The binder covers a patch of a DNA-binding MarR family transcriptional regulator from Alphaproteobacteria, where helices, strands and short loops present a mix of hydrophobic and charged side chains. Every structure and outcome here is computed by a structural model, and none has been verified by measurement.

The target, possibly one domain of the full protein: MSAAAKQQPTPALPERATPEGAAPAGASLPAVYTDLGRIIESMTRRFLDVLRMELARIGIDDLSPGQALMLINIGGEELSVRDLLERGYYLGSNASYNLKHLVEAGYVDRSASQRDRRTARLRLSERGLKLCEALRGLEAVRVEALIRTDEEAADLETTYRTLRRLERAWSDLIRYDTPEY

The starting binder: MKEIEELTEVFKEAYEEFGGDFQNLADFLEMMSRFEEAAEELGVDEDAAEELADELLYELIMQ

Predicted starting complex, target first:
Amino acid sequence: MSAAAKQQPTPALPERATPEGAAPAGASLPAVYTDLGRIIESMTRRFLDVLRMELARIGIDDLSPGQALMLINIGGEELSVRDLLERGYYLGSNASYNLKHLVEAGYVDRSASQRDRRTARLRLSERGLKLCEALRGLEAVRVEALIRTDEEAADLETTYRTLRRLERAWSDLIRYDTPEY
Amino acid sequence: MKEIEELTEVFKEAYEEFGGDFQNLADFLEMMSRFEEAAEELGVDEDAAEELADELLYELIMQ
């Protein structure tokens, strides 16, 4: 019950007391960056818990939340194995194990794709597409409940763009500063 | 093709070095970097090397 105070009250709430007596409430750029990292970690765990609830709601018991997320991220695409694995690692999960399970459980097919040999060799099976569709249907309902105004939608787009920018920056750091083991 | 066979062995050795499992993105990228460097040294076309890597990743993961 202790509410995380949902802070974005109107300016009419607590006055913007000056923070100069307040020690560490600073909103310096480094502090904001650090707080954002903490929020991202927390949100990742909650997002996976929500996905677990959705899987239970539609009666899916042979996938973990991480596996279902990989399935959703494939969607209607045909992906290279490398691209799919890279997408999975930024969730902190074992992407190789998740892919193997999706293939063995019949949710992902290796494309017979004689077509563009340099592109995706993996895609959702018919069973995987049906599951993806069901999960996206639940997601659509959730989005309408959570994002109710044009202002909230615009905030979501801005948040998405900023997070994508951070994701690219962190991916670049990983590529350049990969630990030399 | 000798270059492809040699590149295949490079990939398999690197994959085994990581225990046949990649614990994080950095380990995966390190393996792919070694493979890409070896492909360049062996003169294997970049697109052919990418196709080979995808095939080997799938086969090794599914074994």

The binder has 63 residues, and any residue below with a higher number belongs to the target. Each candidate is compared with the baseline, the best design so far.

Q: Rate E51Q with D54N, both in the binder's third helix: helps, hurts, or neutral?

A: Hurts, in the prediction. D54 hydrogen-bonds to the backbone of R82, while E51 only grazes R117. With both acids turned into amides, the binder adopts a different pose, with N54 brushing S93, N94 and A95 and Q51 making no lasting contact. Losing the backbone bond is a plausible cause, though this pair does not isolate it.

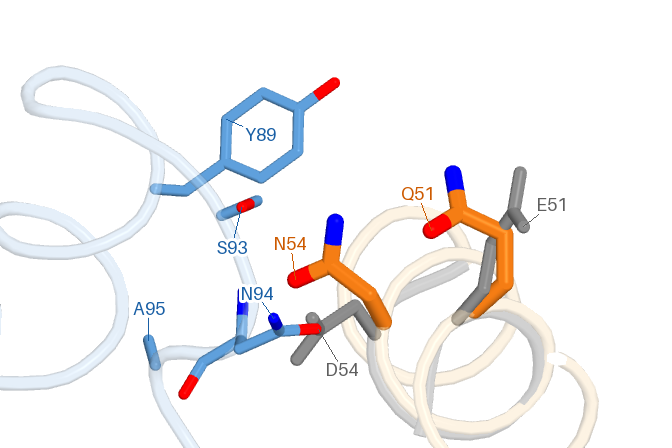
D54N and E51Q near target Y89, S93, N94 and A95, with the old binder laid onto the new pose, old side chains gray, new ones orange and target residues blue. In every panel, a dashed line is a polar contact in that particular model; only those that persist from model to model count as bonds in the text.

Q: Does S33R with Y58W weaken the modelled interaction?

A: No, it is predicted to tighten. In the third helix, Y58 rests against V81, R110 and L122, and W58 keeps R110 and L122 while reaching V103. The larger ring probably fills this mostly hydrophobic site better. Position 33, in the second helix, has no stable target contact either way, but its contribution cannot be excluded. Both changes enter the baseline.

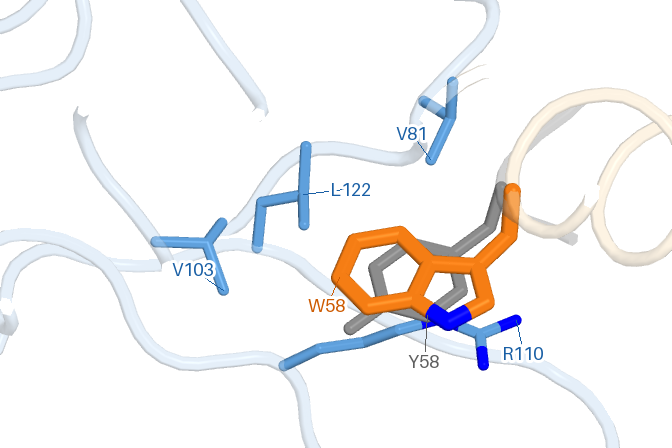
Y58W with target V81, V103, R110 and L122.

Q: Would you expect E55F with L57A, in the third helix, to bind more tightly or more loosely than the baseline?

A: Far more loosely, by prediction. F55 gives up the salt bridge from E55 to R110 and finds no new partner. L57 lies against V81, R82 and L85, whereas the small alanine reaches only V81. Both a charge pair and hydrophobic cover are lost, and either could matter.

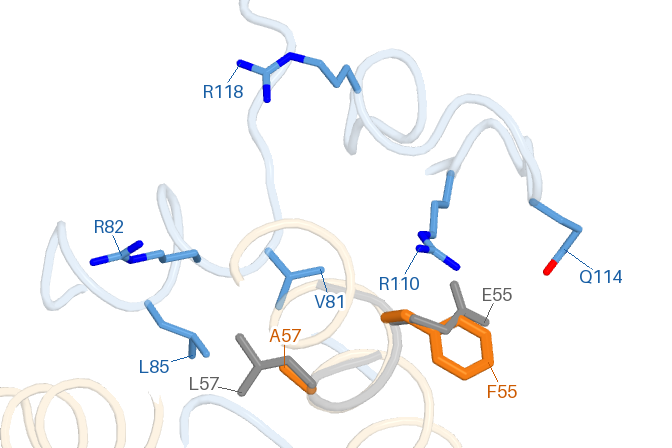
L57A and E55F with target V81, R82, L85 and R110.

Q: Rate E55K with L57M: helps, hurts, or neutral?

A: Neutral in the model, so the baseline stays. Lysine also loses the R110 salt bridge, while methionine keeps V81 and R82, though not L85. The bridge therefore looks dispensable here, which suggests that the shortened side chain at 57 was the costlier part of the previous candidate.

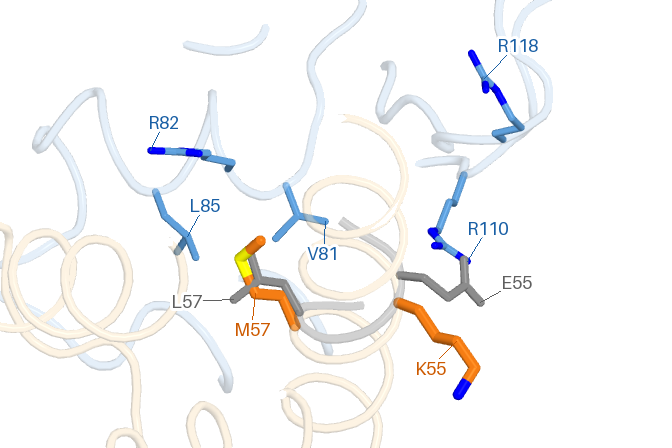
L57M and E55K with target V81, R82, L85 and R110.

Q: Does Q23D, in the loop before the binder's second helix, weaken the modelled interaction?

A: No, the predicted interaction tightens, and D23 is carried forward. Q23 has no consistent target contact, and D23 merely skims Y89. This change stands alone and earns the credit, but the contacts do not explain it.

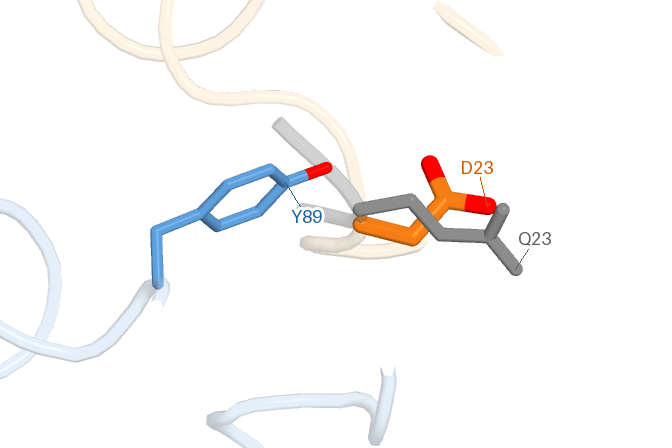
Q23D beside target Y89.

Q: Should F22N with L25F bind more tightly or more loosely than the baseline?

A: More loosely, the model says. From the same loop, F22 sets its ring against L85 and S96, which the smaller, polar asparagine hardly reaches. In the second helix, F25 keeps E86 and I174 but trades the leucine's Y89 contact for S171. Reduced cover of L85 and Y89 may account for the decline.

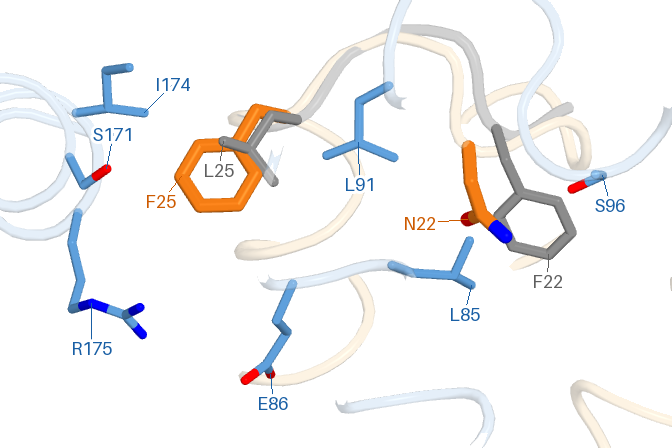
L25F and F22N with target L85, E86, S96, S171 and I174.

Q: Rate E36S with E55V: helps, hurts, or neutral?

A: Hurts greatly, in the prediction. Serine abandons the salt bridge from E36, in the second helix, to R82. Valine drops the bridge from E55 to R110 and leans on R118 instead. Since the candidate carrying E55K tolerated losing the R110 bridge, suspicion falls on E36S, although valine's poor fit in helices could contribute.

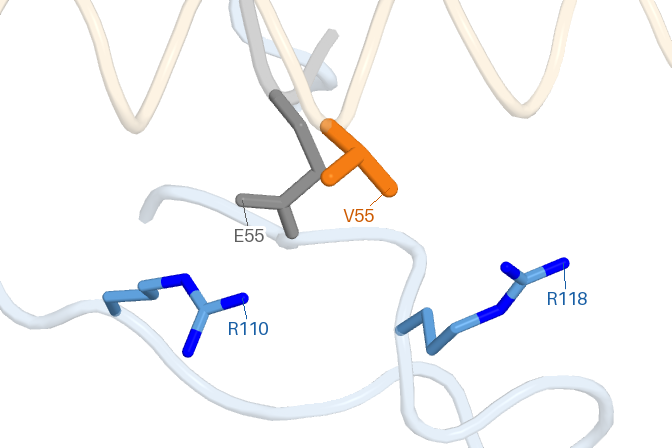
E55V with target R110 and R118.

Q: Does L25W with F28L, both in the second helix, weaken the modelled interaction?

A: No, it is predicted to be essentially unaffected, and neither change is kept. W25 retains the leucine's contacts with E86, Y89 and I174, adds Y90 and S171, and hydrogen-bonds to the backbone of E86. Meanwhile F28 spans R82, L85 and E86, but L28 holds only L85. A gain at one position may offset a loss at the other.

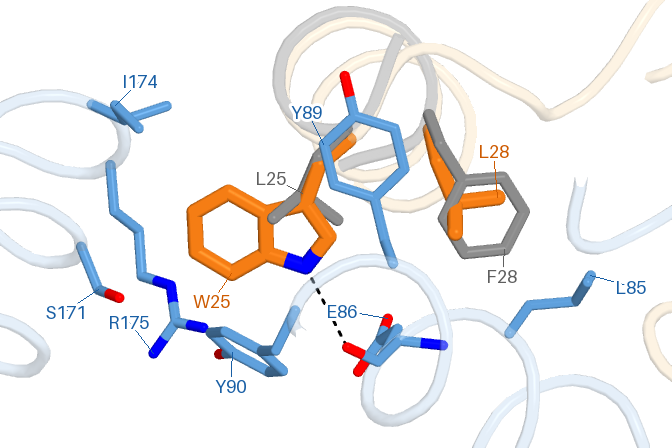
L25W and F28L with target L85, E86, Y89, Y90, S171 and I174.

Q: Would you expect F28Y with D54Y to bind more tightly or more loosely?

A: Far more loosely, as computed, and the model cannot place the binder reliably. In the baseline, D54 nestles against V81, hydrogen-bonds to its backbone and pairs with R110, a role that a bulky, uncharged ring seems unlikely to fill. F28Y also adds a hydroxyl to the ring covering R82, L85 and E86. Without a trustworthy pose, the new contacts are unknown.

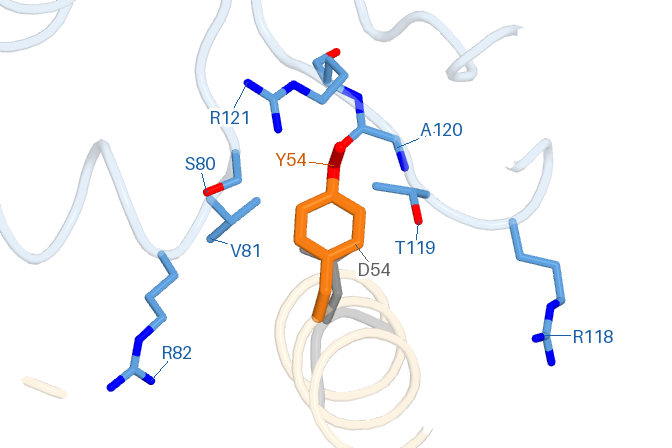
D54Y with target S80, V81 and R82.

Q: Rate D54Y with I61Y: helps, hurts, or neutral?

A: Hurts greatly in the model, again leaving the pose uncertain. Besides removing the aspartate's bonds, this candidate puts a large ring where I61, late in the third helix, fits among L85, S96, L99 and K100. D54Y is common to both unplaceable candidates, but either accompanying change could also do harm.

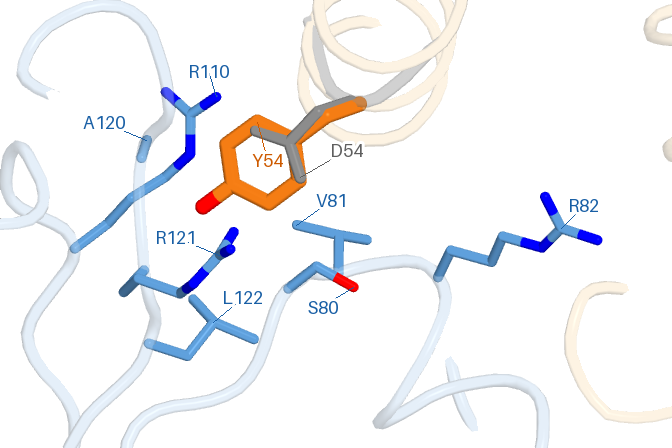
D54Y, with the variant laid onto the earlier design's pose, near target S80, V81, R82 and R110.

Q: Does E55D with L57M weaken the modelled interaction?

A: No, it is predicted to tighten, and both changes join the baseline. The shorter acid preserves the R110 salt bridge, and methionine touches V81 and R82 as leucine does. Nearby, E51 settles against T119 and D54 against S80, hinting that the helix seats better. L57M was neutral alongside E55K, so an acid at 55 may be useful, but neither change is tested alone.

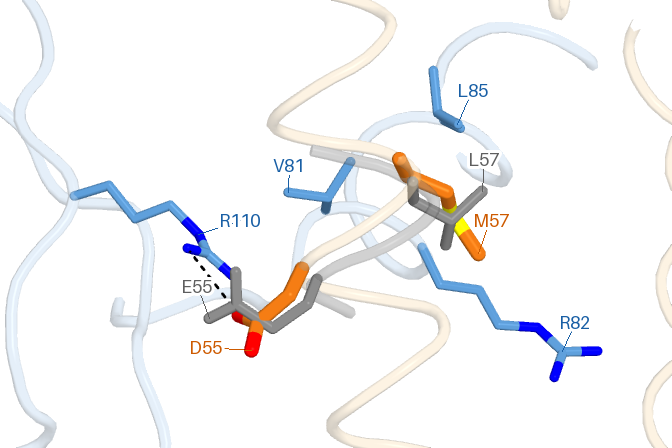
L57M and E55D with target V81, R82, L85 and R110.

Q: Should L25F with I61D bind more tightly or more loosely than the baseline?

A: Far more loosely, by prediction. F25 keeps the leucine's Y89 contact and adds E86 and I174. D61 hydrogen-bonds to S96 but loses the isoleucine's hold on L85. A charge beside this hydrophobic surface probably costs more than the bond repays, though L25F has now appeared in two poorer candidates and may share the blame.

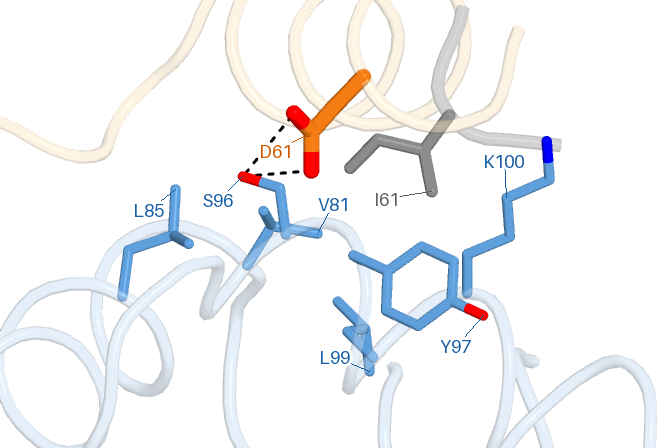
I61D with target L85, S96, L99 and K100.

Q: Rate D23S: helps, hurts, or neutral?

A: Neutral, as modelled, so D23 stays. The aspartate lightly brushes Y89, N94 and S96, and serine brushes only Y89. The earlier gain at this position evidently does not require a negative charge. Perhaps a short polar residue simply suits the loop.

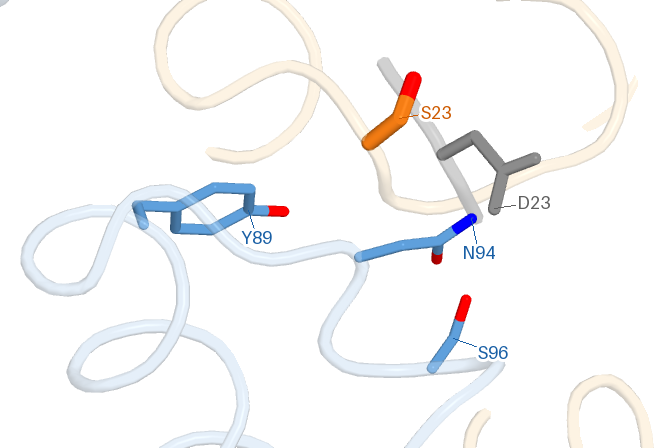
D23S with target Y89, N94 and S96.

Q: Does M62V, at the end of the third helix, weaken the modelled interaction?

A: Yes, the predicted weakening is large. Methionine stretches across K100 and V103, while the short, branched valine scarcely reaches them. Further back, D54 loses its contacts with S80 and V81 and its salt bridge to R110. With only one change made, this suggests that M62 helps position the whole helix.

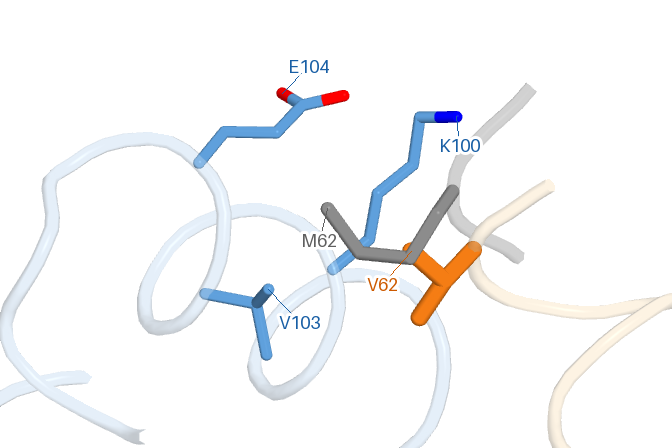
M62V with target K100, V103 and E104.

Q: Would you expect E51Q alone to bind more tightly or more loosely?

A: Neither; it is predicted to bind about as well, and is not kept. Glutamine rests against T119 just as glutamate does, so the charge seems unnecessary. Although the baseline has since changed, this points to D54N as the damaging half of the first candidate.

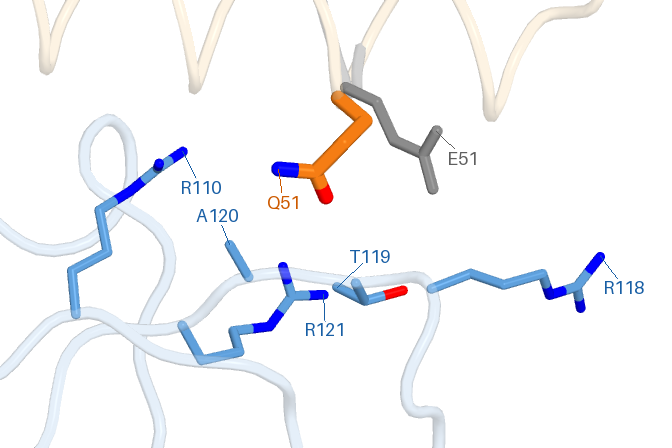
E51Q with target R110, R118 and T119.

Q: Rate E51D with I61V: helps, hurts, or neutral?

A: Hurts greatly, in the prediction. Both side chains get shorter. D51 leaves T119 and only grazes R115 and R117, while V61 keeps S96 but exchanges L85 for L99. The pose shifts, and binder residues F22, L25 and F28 all lose Y89. Even modest trimming appears able to unseat the binder, though the two effects cannot be separated.

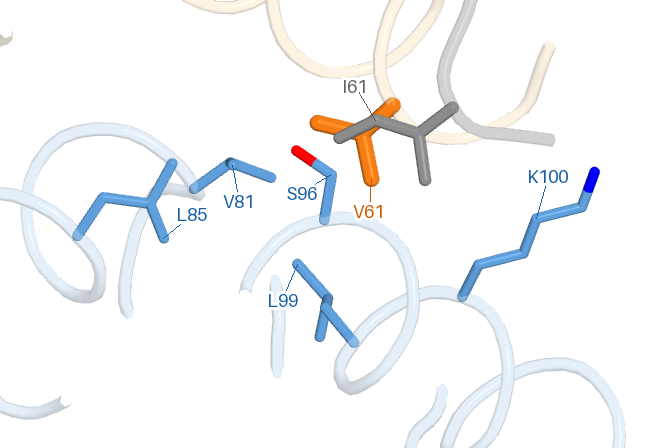
I61V with target L85, S96, L99 and K100.

Q: Does D54E with M62Y weaken the modelled interaction?

A: Yes, the model predicts a much weaker interaction in a different pose. D54 hydrogen-bonds to the backbones of V81 and R82 and pairs with R110, whereas E54 ends up bonding to the backbones of A95 and S96. Y62 leaves the methionine's site on K100 and V103 and just skims E86 and Y89. Keeping the charge at 54 is not enough here, but the ring at 62 may also drive the move.

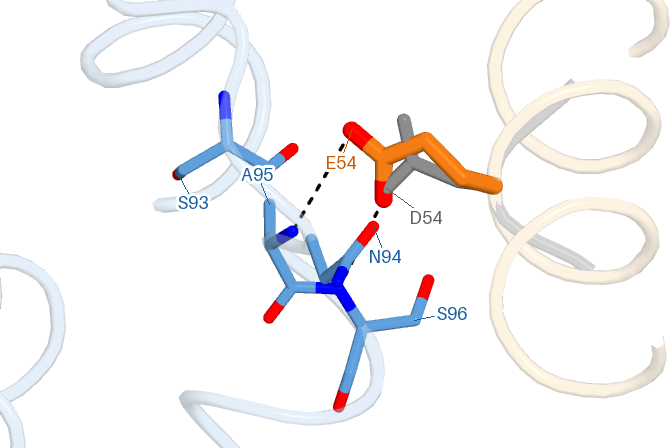
D54E, with the old binder laid onto the new pose, near target S93, N94, A95 and S96.

Q: Should E51L with I61Y bind more tightly or more loosely than the baseline?

A: Far more loosely, as computed. L51 touches R118 instead of T119, and Y61 adds V81 and A95 to the isoleucine's L85 and S96. However, the pose shifts, and F22, L25 and F28 again come off Y89. The ring may be too large for this site, gaining local contacts at the expense of others, though E51L could contribute.

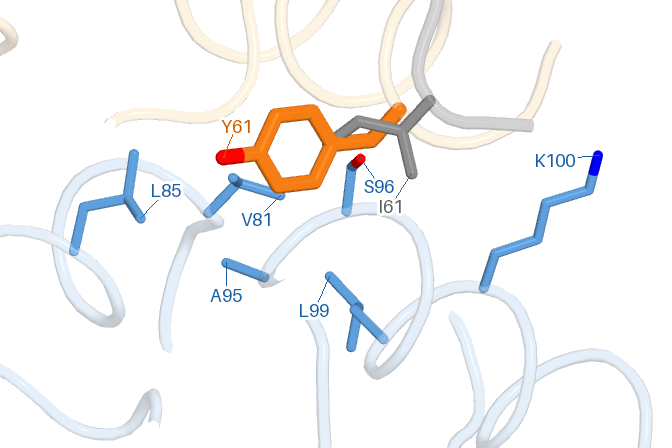
I61Y with target V81, L85, A95 and S96.

The best design overall carries Q23D, S33R, E55D, L57M and Y58W. It is predicted to bind far better than the starting binder, with a confidently modelled interface.

Its sequence is: MKEIEELTEVFKEAYEEFGGDFDNLADFLEMMRRFEEAAEELGVDEDAAEELADDLMWELIMQ

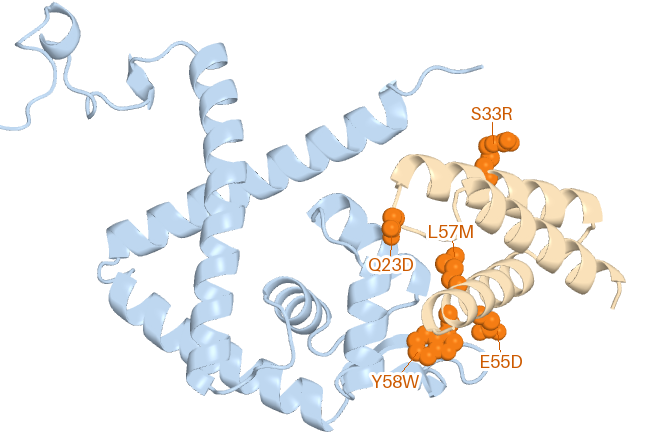
The whole final complex, with the target pale blue, the binder pale orange and the side chains that differ from the start as orange spheres.

For this target, the predictions favor a third helix that combines short acids with well-fitted hydrophobic side chains. Aspartate at 54 bonds to the backbones of V81 and R82 and pairs with R110, which aspartate at 55 also engages. Position 57 suits methionine or leucine against V81 and R82, and 58 suits tryptophan among V81, V103, R110 and L122. Isoleucine at 61 covers L85, and methionine at 62 reaches K100 and V103. Elsewhere, the favored design keeps F22, L25 and F28 over the target's L85 and Y89, with M32 and an acid at 36 against R82. Position 23 accepts aspartate or serine, and 51 accepts glutamate or glutamine.

The clearest thing to avoid is shortening M62 to valine. The predictions also disfavor every candidate that replaces D54 or I61, shrinks 57 to alanine, removes the acid at 36, makes 22 polar or puts phenylalanine at 25, although each of those lessons rests on paired changes.